# Designing a minibinder against bacterial HicA

The target was HicA, the toxin of the bacterial HicAB toxin–antitoxin system. Its binding site spanned strands bearing arginine and histidine, an adjoining loop, and a helix presenting a tyrosine.

Target sequence: MNKSHRSTLLAIFSLPVPATLEWRKIESLFVALGAQTIEGNGSRVRFELNGIIGTFHRPHPAKEAKPYQVKDARAFLENAGVKP

Starting binder, 73 residues: QDNLSEAERNEIIARHPDYFKRAREIKALLQKSSSKAAIKRIEKLEDELYEILQKLPDEEVDKVKEVYERILQ

Predicted complex (target, then binder):
């Protein structure tokens, strides 16, 4: 996991939740942690990591994840046993 | 959150009937079934919930998500 992925991980666990974190950086972190990516219809994407499944929708047209999506990403990582 | 009264939660639900009718269906499916058909229906409902949230201001999304999480408990 590189420095950019580490920064993204710390941002996901930050309080308050960032409004400027790009979804592509969250997705790149999930893949770097070993998550399997399962593309769905439209913007839906699923990740499987350590037996945990998280379902997300890639934001559009904005590139930034909305705060609730960052909160969902944090819960997914916590459930998968990932700590910042 | 825990600070929302029952009246406040009911007002939020009443403002978003399309959201919370779908939320109730998701809860019912989660309680009754893990079949492939149920999973596909949940995914479709979640896609529709996402589209509803995209149209709301961030402050309203936070309120809706808080009530939704309580419903799923």
């Amino acid at each position: 996991m590189n420095k950019s992925h580490r920064s993204t991980l710390l941002a996901i666990f930050s309080l308050p939740v960032p409004a400027t974190l790009e979804w592509r950086k969250i997705e790149s972190l999930f893949v770097a942690l070993g998550a399997q990516t399962i593309e769905g219809n439209g913007s839906r994407v699923r990740f499987e990591l350590n037996g945990i499944i998280g379902t997300f929708h890639r934001p559009h047209p904005a590139k930034e994840a909305k705060p609730y999506q960052v909160k969902d990403a944090r819960a997914f990582l916590e459930n998968a046993g990932v700590k910042p | 959150q825990d600070n929302l009264s029952e009246a406040e939660r009911n007002e939020i639900i009443a403002r978003h009937p399309d959201y919370f009718k779908r939320a109730r269906e998701i809860k019912a499916l989660l309680q009754k079934s893990s079949s492939k058909a149920a999973i596909k229906r949940i995914e479709k409902l979640e896609d529709e919930l996402y589209e509803i949230l995209q149209k709301l201001p961030d402050e309203e999304v936070d309120k809706v998500k808080e009530v939704y999480e309580r419903i799923l408990q």

The binder's third helix lay against target R44, R46, H57 and H60, while its fourth helix met the region around target K66, Y68 and D72. All structures and binding outcomes here came from calculation, not experiment.

Each round made one or more replacements in the reference, meaning the best binder so far, and compared the result with it. Residues below belong to the binder unless assigned to the target.

## The third and fourth helices

Round 1 made the replacement E43A in the third helix, where the glutamate had rested against target R44 and formed salt bridges with target R44 and R46. E43A made predicted binding much weaker. No reliable bound arrangement emerged, probably because alanine offered neither the charge to attract the arginines nor the length to lie against them.

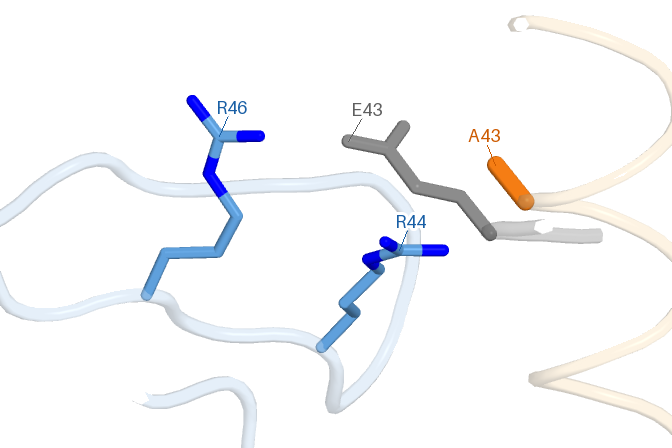
E43A beside target R44 and R46, with the old side chain in gray, the new one in orange and target residues in blue. Throughout, dashed lines are the polar contacts of just the one model drawn; the description keeps to bonds found in a majority of the models.

Round 2 combined E43S, L53M, D58H and D62T. E43 had engaged the target arginines, L53 had leaned on target Y68, and D58 and D62 had paired with target K66 and K71, respectively. This set badly hurt modelled binding, and the binder could not be placed with confidence. Removing acids that faced positive residues was a plausible cause, though the individual effects could not be separated.

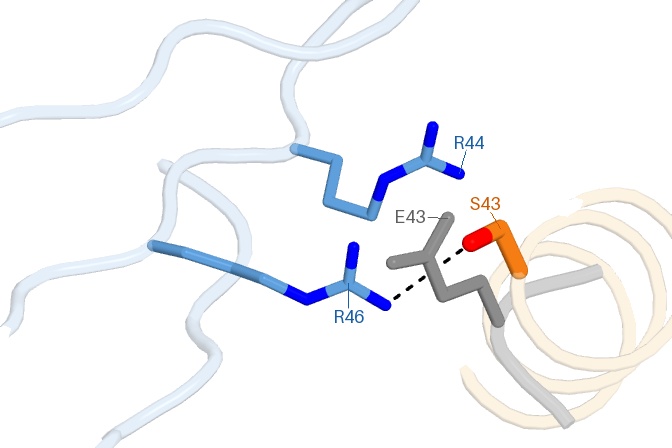
E43S with target R44 and R46.

Round 3 introduced E46T, Y50K, Q54E and D62W. E46 had grazed target T55 and H57, while Y50 had lain against target H57 and H60 and hydrogen-bonded to the backbone of target R58. Q54 had bonded to the backbone of target H60, and D62 had paired with target K71. In simulations, the variant bound far less favorably than the reference. Its position was uncertain, and the loss of the ring at position 50 was only one possible explanation.

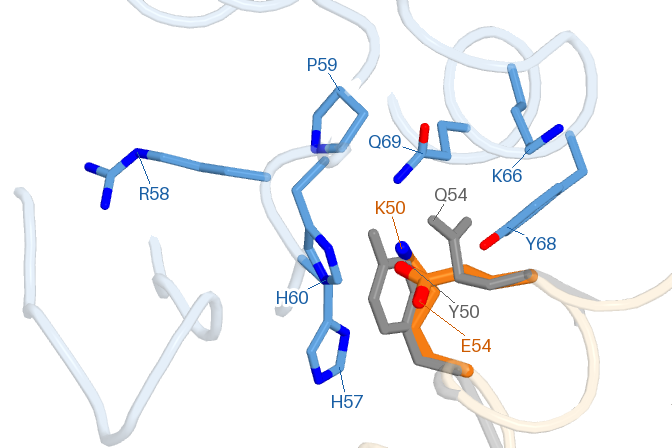
Y50K and Q54E laid onto the earlier design's pose, near target H57, R58, P59 and H60.

Round 4 tried E46T, E51H, L53N and K65Y. E46 had skimmed target T55 and H57, and E51 target H60. Both L53 and K65 had rested on target Y68, with K65 also pairing with target D72. With these replacements, the predicted association seemed to deteriorate sharply, leaving no dependable model of the complex. Putting polar asparagine where leucine had covered an aromatic ring may have contributed.

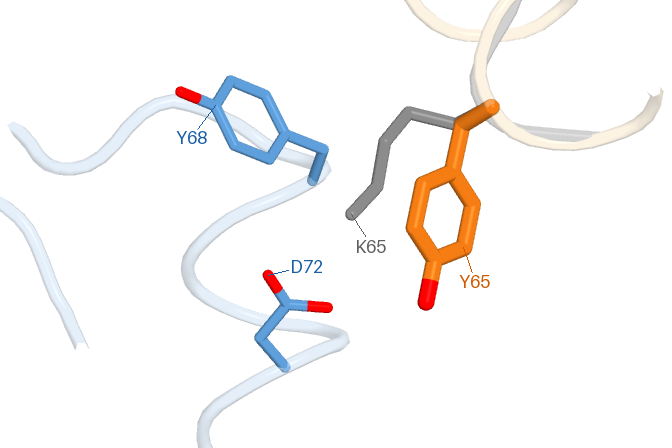
K65Y laid onto the earlier design's pose, with target Y68 and D72.

## Around the target's histidines and arginines

Round 5 applied Y50F to the starting design, still the reference. The tyrosine had contacted target H57 and H60 and made a hydrogen bond to the backbone of target R58. Y50F made predicted binding stronger, and the variant became the reference.

F50 sat against target H57 and R58 without that hydrogen bond. Elsewhere, the salt bridges from D62 to target K71 and from K65 to target D72 disappeared, so the contacts did not readily explain the gain. A hydroxyl must shed water to enter an interface, and perhaps this one's bond had not repaid that cost.

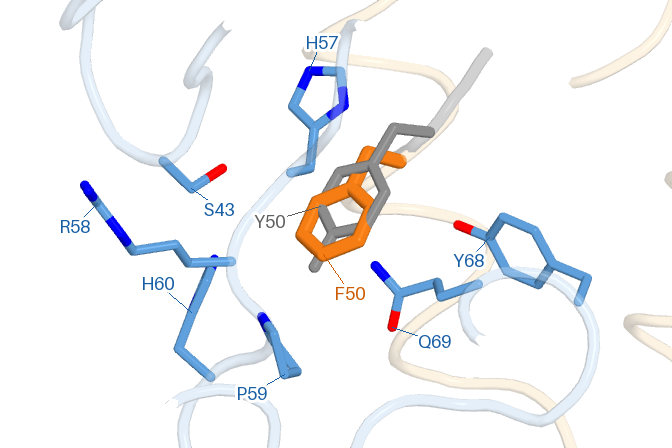
Y50F among target H57, R58, P59 and H60.

Round 6 added E43Q, D47M, E51Y and L56Q to the F50 design. E43 had paired with target R44 and R46, and D47 had formed a salt bridge with target R44 and a hydrogen bond with target H57. In this reference E51 hydrogen-bonded to target H60, while L56, in a loop, brushed target K66. The combination greatly harmed computed binding and gave no trustworthy placement. The loss of negative charge opposite the target arginines was a likely contributor.

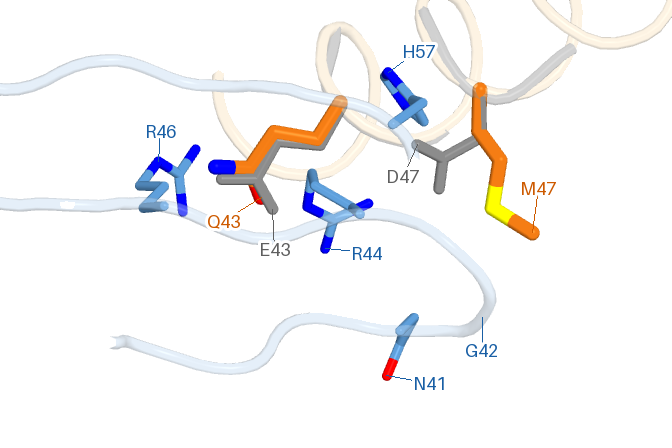
D47M and E43Q laid onto the earlier design's pose, near target R44, R46 and H57.

Round 7 tested D47H alone, replacing the aspartate that linked target R44 and H57. In the simulated complex, this variant bound much less favorably than the reference, and its bound position was unresolved. Histidine, bulkier and usually neutral, presumably could not stand in for a compact carboxylate beside arginine.

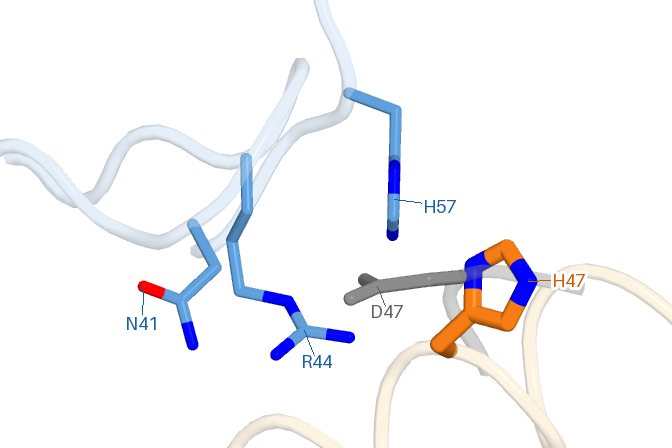
D47H with target N41, R44 and H57.

Round 8 combined D47I, D58S, D62L and K65H. D47 had held target R44 and H57, and D58 had paired with target K66 while resting on target P67. D62 had only skimmed target P67 and Y68, and K65 had lain along that tyrosine. With this set, the modelled association seemed to worsen greatly, and no convincing complex formed. The result fitted a need for aspartate at position 47, although the fourth-helix replacements could also have mattered.

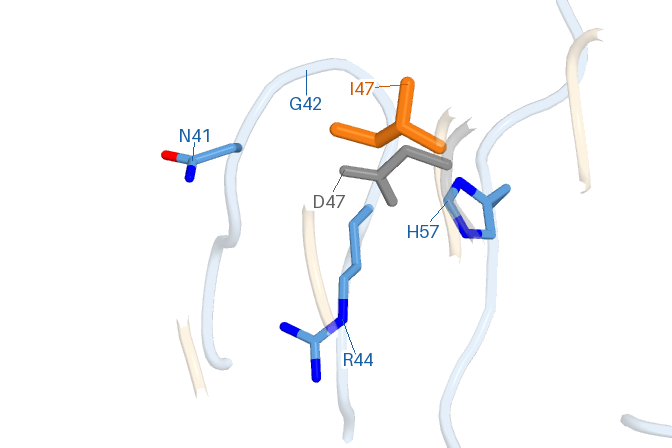
D47I with target N41, G42, R44 and H57.

Round 9 made the replacement E46L at a glutamate that had only grazed target H57. E46L made predicted binding weaker. Leucine kept the same marginal contact, and F50 gained packing against target H60, so the contacts left the decline unexplained. An acid near the target arginines may have helped through longer-range attraction.

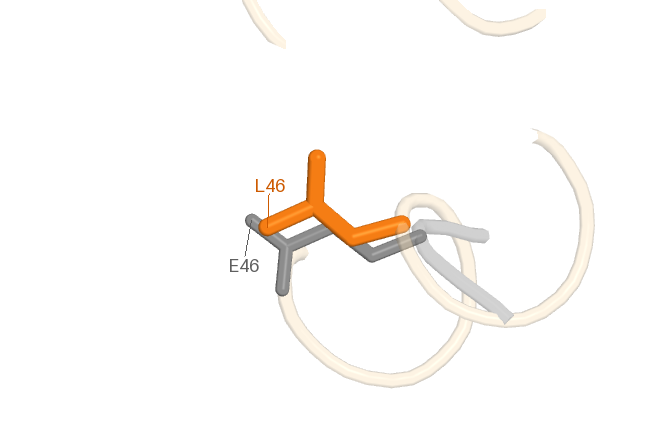
E46L, with no target residue close enough to be drawn.

Round 10 turned to F50T, replacing the ring that had rested on target H57 and R58. It severely hurt predicted binding, and the binder had no well-defined place on the target. Small, branched threonine probably could not cover the surface that either phenylalanine or tyrosine had reached.

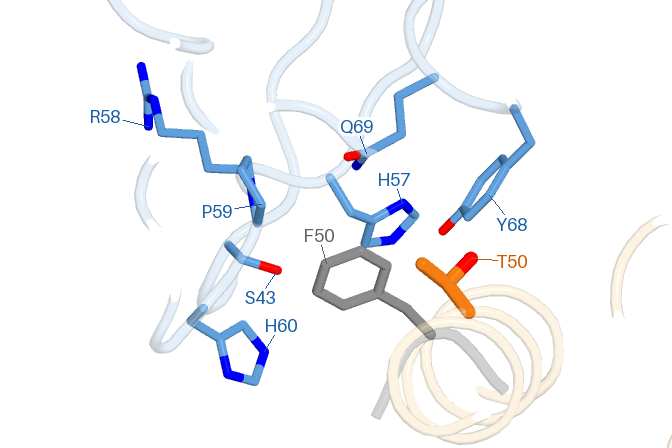
F50T among target H57, R58, P59 and H60.

## The binder's loop and the helix leading into it

Round 11 introduced L56Y in the loop between the third and fourth helices, where leucine had lightly touched target K66. In simulations, the variant bound about as favorably as the reference, and it was not carried forward. Y56 found no lasting target contact, and D58 no longer rested on target P67. The side chain at position 56 apparently contributed little.

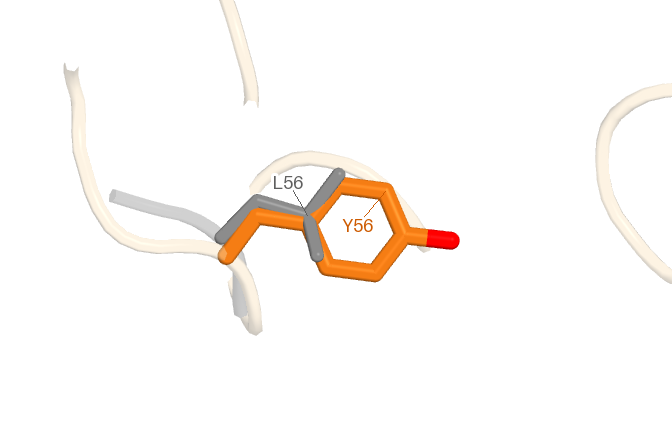
L56Y, with no target residue near enough to appear.

Round 12 tried Q54W at the glutamine that had hydrogen-bonded to the backbone of target H60. With Q54W, the predicted association seemed to deteriorate.

W54 lay against target P59 and K66 and made a backbone hydrogen bond to that lysine, while D58 lost its salt bridge to it. E43 traded its salt bridge with target R44 for a backbone hydrogen bond, E46 paired with that arginine, and D62 paired again with target K71. The new contacts apparently did not make up for the polar ones lost, a reminder that a busier interface need not be a better one.

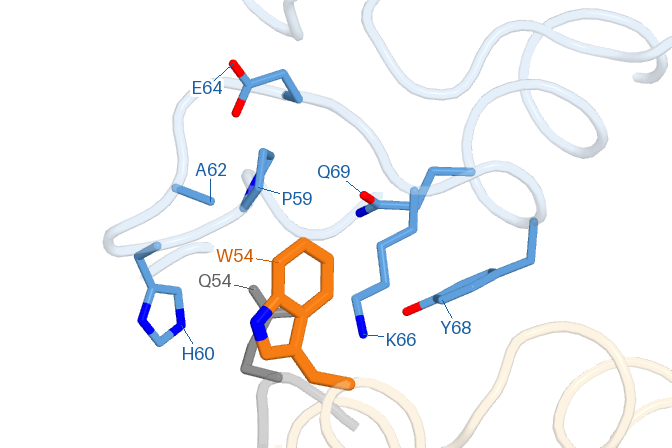
Q54W near target P59, H60, K66 and Y68.

Round 13 combined E46N, D47E, L53V and L56S. E46 and L56 had been in slight contact with target H57 and K66, respectively, D47 had linked target R44 and H57, and L53 had leaned on target Y68. Together the replacements made computed binding far weaker, with no reliable geometry to inspect. D47E kept the charge and L53V stayed hydrophobic, so altered reach may have mattered, but so may the loss of the acid at position 46.

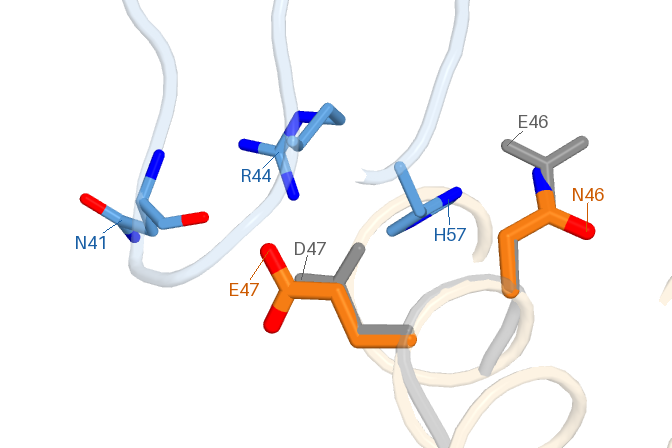
D47E and E46N laid onto the earlier design's pose, near target N41, R44 and H57.

Round 14 brought E43I to the glutamate that had lain against target R44 and paired with target R44 and R46. It hurt predicted binding. I43 still packed against target R44 and made a backbone hydrogen bond to it, while E46 picked up a salt bridge with the same arginine. The penalty was milder than alanine's, though against a different reference, suggesting that both bulk and charge counted at position 43.

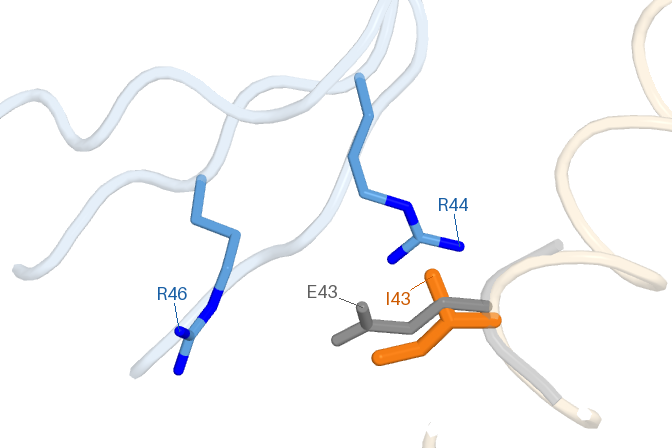
E43I with target R44 and R46.

## The fourth helix and positions outside the interface

Round 15 introduced R22K, K32S, V61S and D62S. R22 and K32, in the second helix, had made no persistent target contact. In the fourth helix, V61 had rested on target K66 and Y68, and D62 had brushed target P67 and Y68. In simulations, this variant bound far more favorably than the reference and took its place.

S61 still lay against target Y68, S62 remained marginal, and K22 and S32 had no steady partner on the target. Farther off, F50 gained packing against target H60, E46 formed a salt bridge with target R44, and E43 exchanged its own bridge to that arginine for a backbone hydrogen bond. Smaller side chains on the fourth helix may have let the binder settle more closely, but no single replacement could be credited.

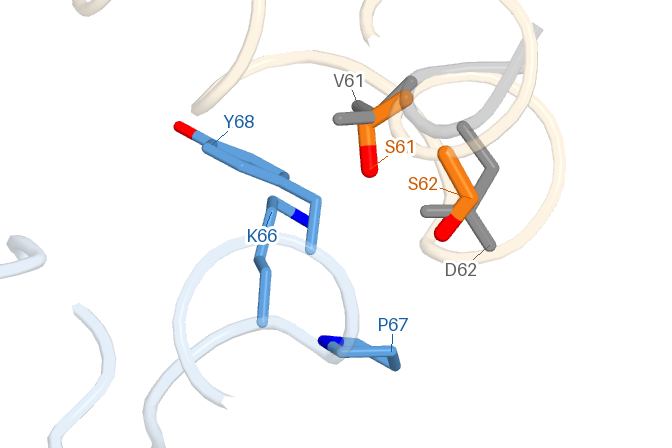
V61S and D62S beside target K66, P67 and Y68.

Round 16 applied R70F to this new reference, at a fourth-helix arginine with no stable target contact. With R70F, the predicted association seemed to hold, and the reference stayed unchanged. F70 also made no lasting contact, which probably explained why so large a chemical change mattered so little.

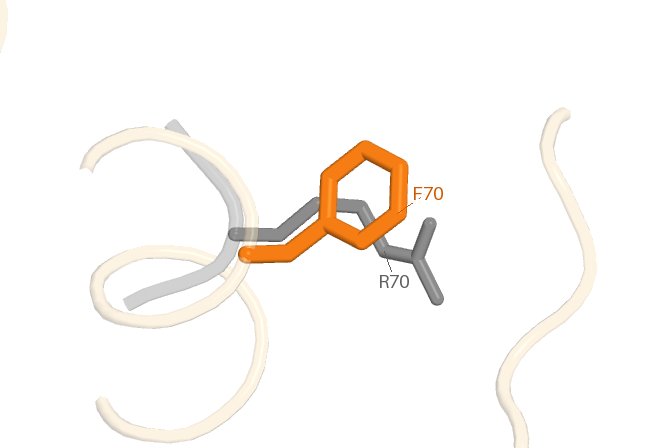
R70F, with no target residue within drawing range.

## The interface as a whole

The best design came from round 15 and carried R22K, K32S, Y50F, V61S and D62S. Its predicted binding was far better than the starting design's, and its interface was modelled with confidence.

Final sequence: QDNLSEAERNEIIARHPDYFKKAREIKALLQSSSSKAAIKRIEKLEDELFEILQKLPDEESSKVKEVYERILQ

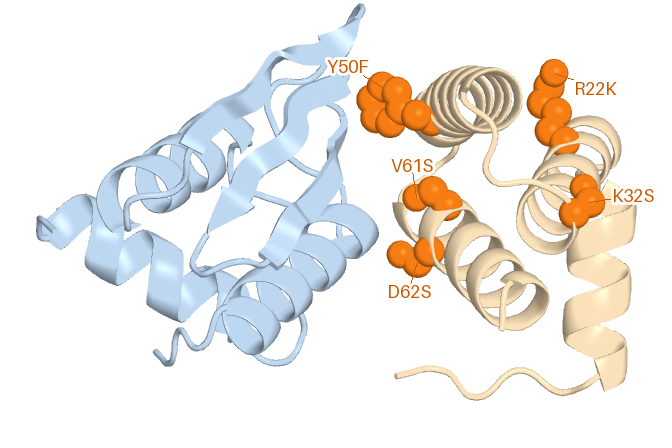
The whole final complex, with the target in pale blue, the binder in pale orange and side chains that differ from the start as orange spheres.

The predictions favored an acidic patch on the third helix facing the target's arginines. E43 paired with target R46 and lay against target R44, while E46 and D47 paired with target R44, and D47 also bonded to target H57. Beside this patch, position 50 did best with an aromatic ring against target H57 and H60, with phenylalanine preferred to tyrosine. Polar E51 and Q54 supplied hydrogen bonds to target H60.

At the other end of the site, L53, S61 and K65 gathered around target Y68, D58 paired with target K66, and K65 again paired with target D72. Preferences here were less certain, because these positions changed only in groups, as did position 62, where the best design had a small serine. Positions 56 and 70 tolerated aromatic replacements without benefit.

The predictions argued against removing the acids at positions 43, 46 or 47, giving up the ring at 50, or placing bulky tryptophan at 54. Overall, they favored carboxylates opposite HicA's arginines, a nonpolar ring against its histidines and, more tentatively, small side chains at positions 61 and 62 beside its tyrosine.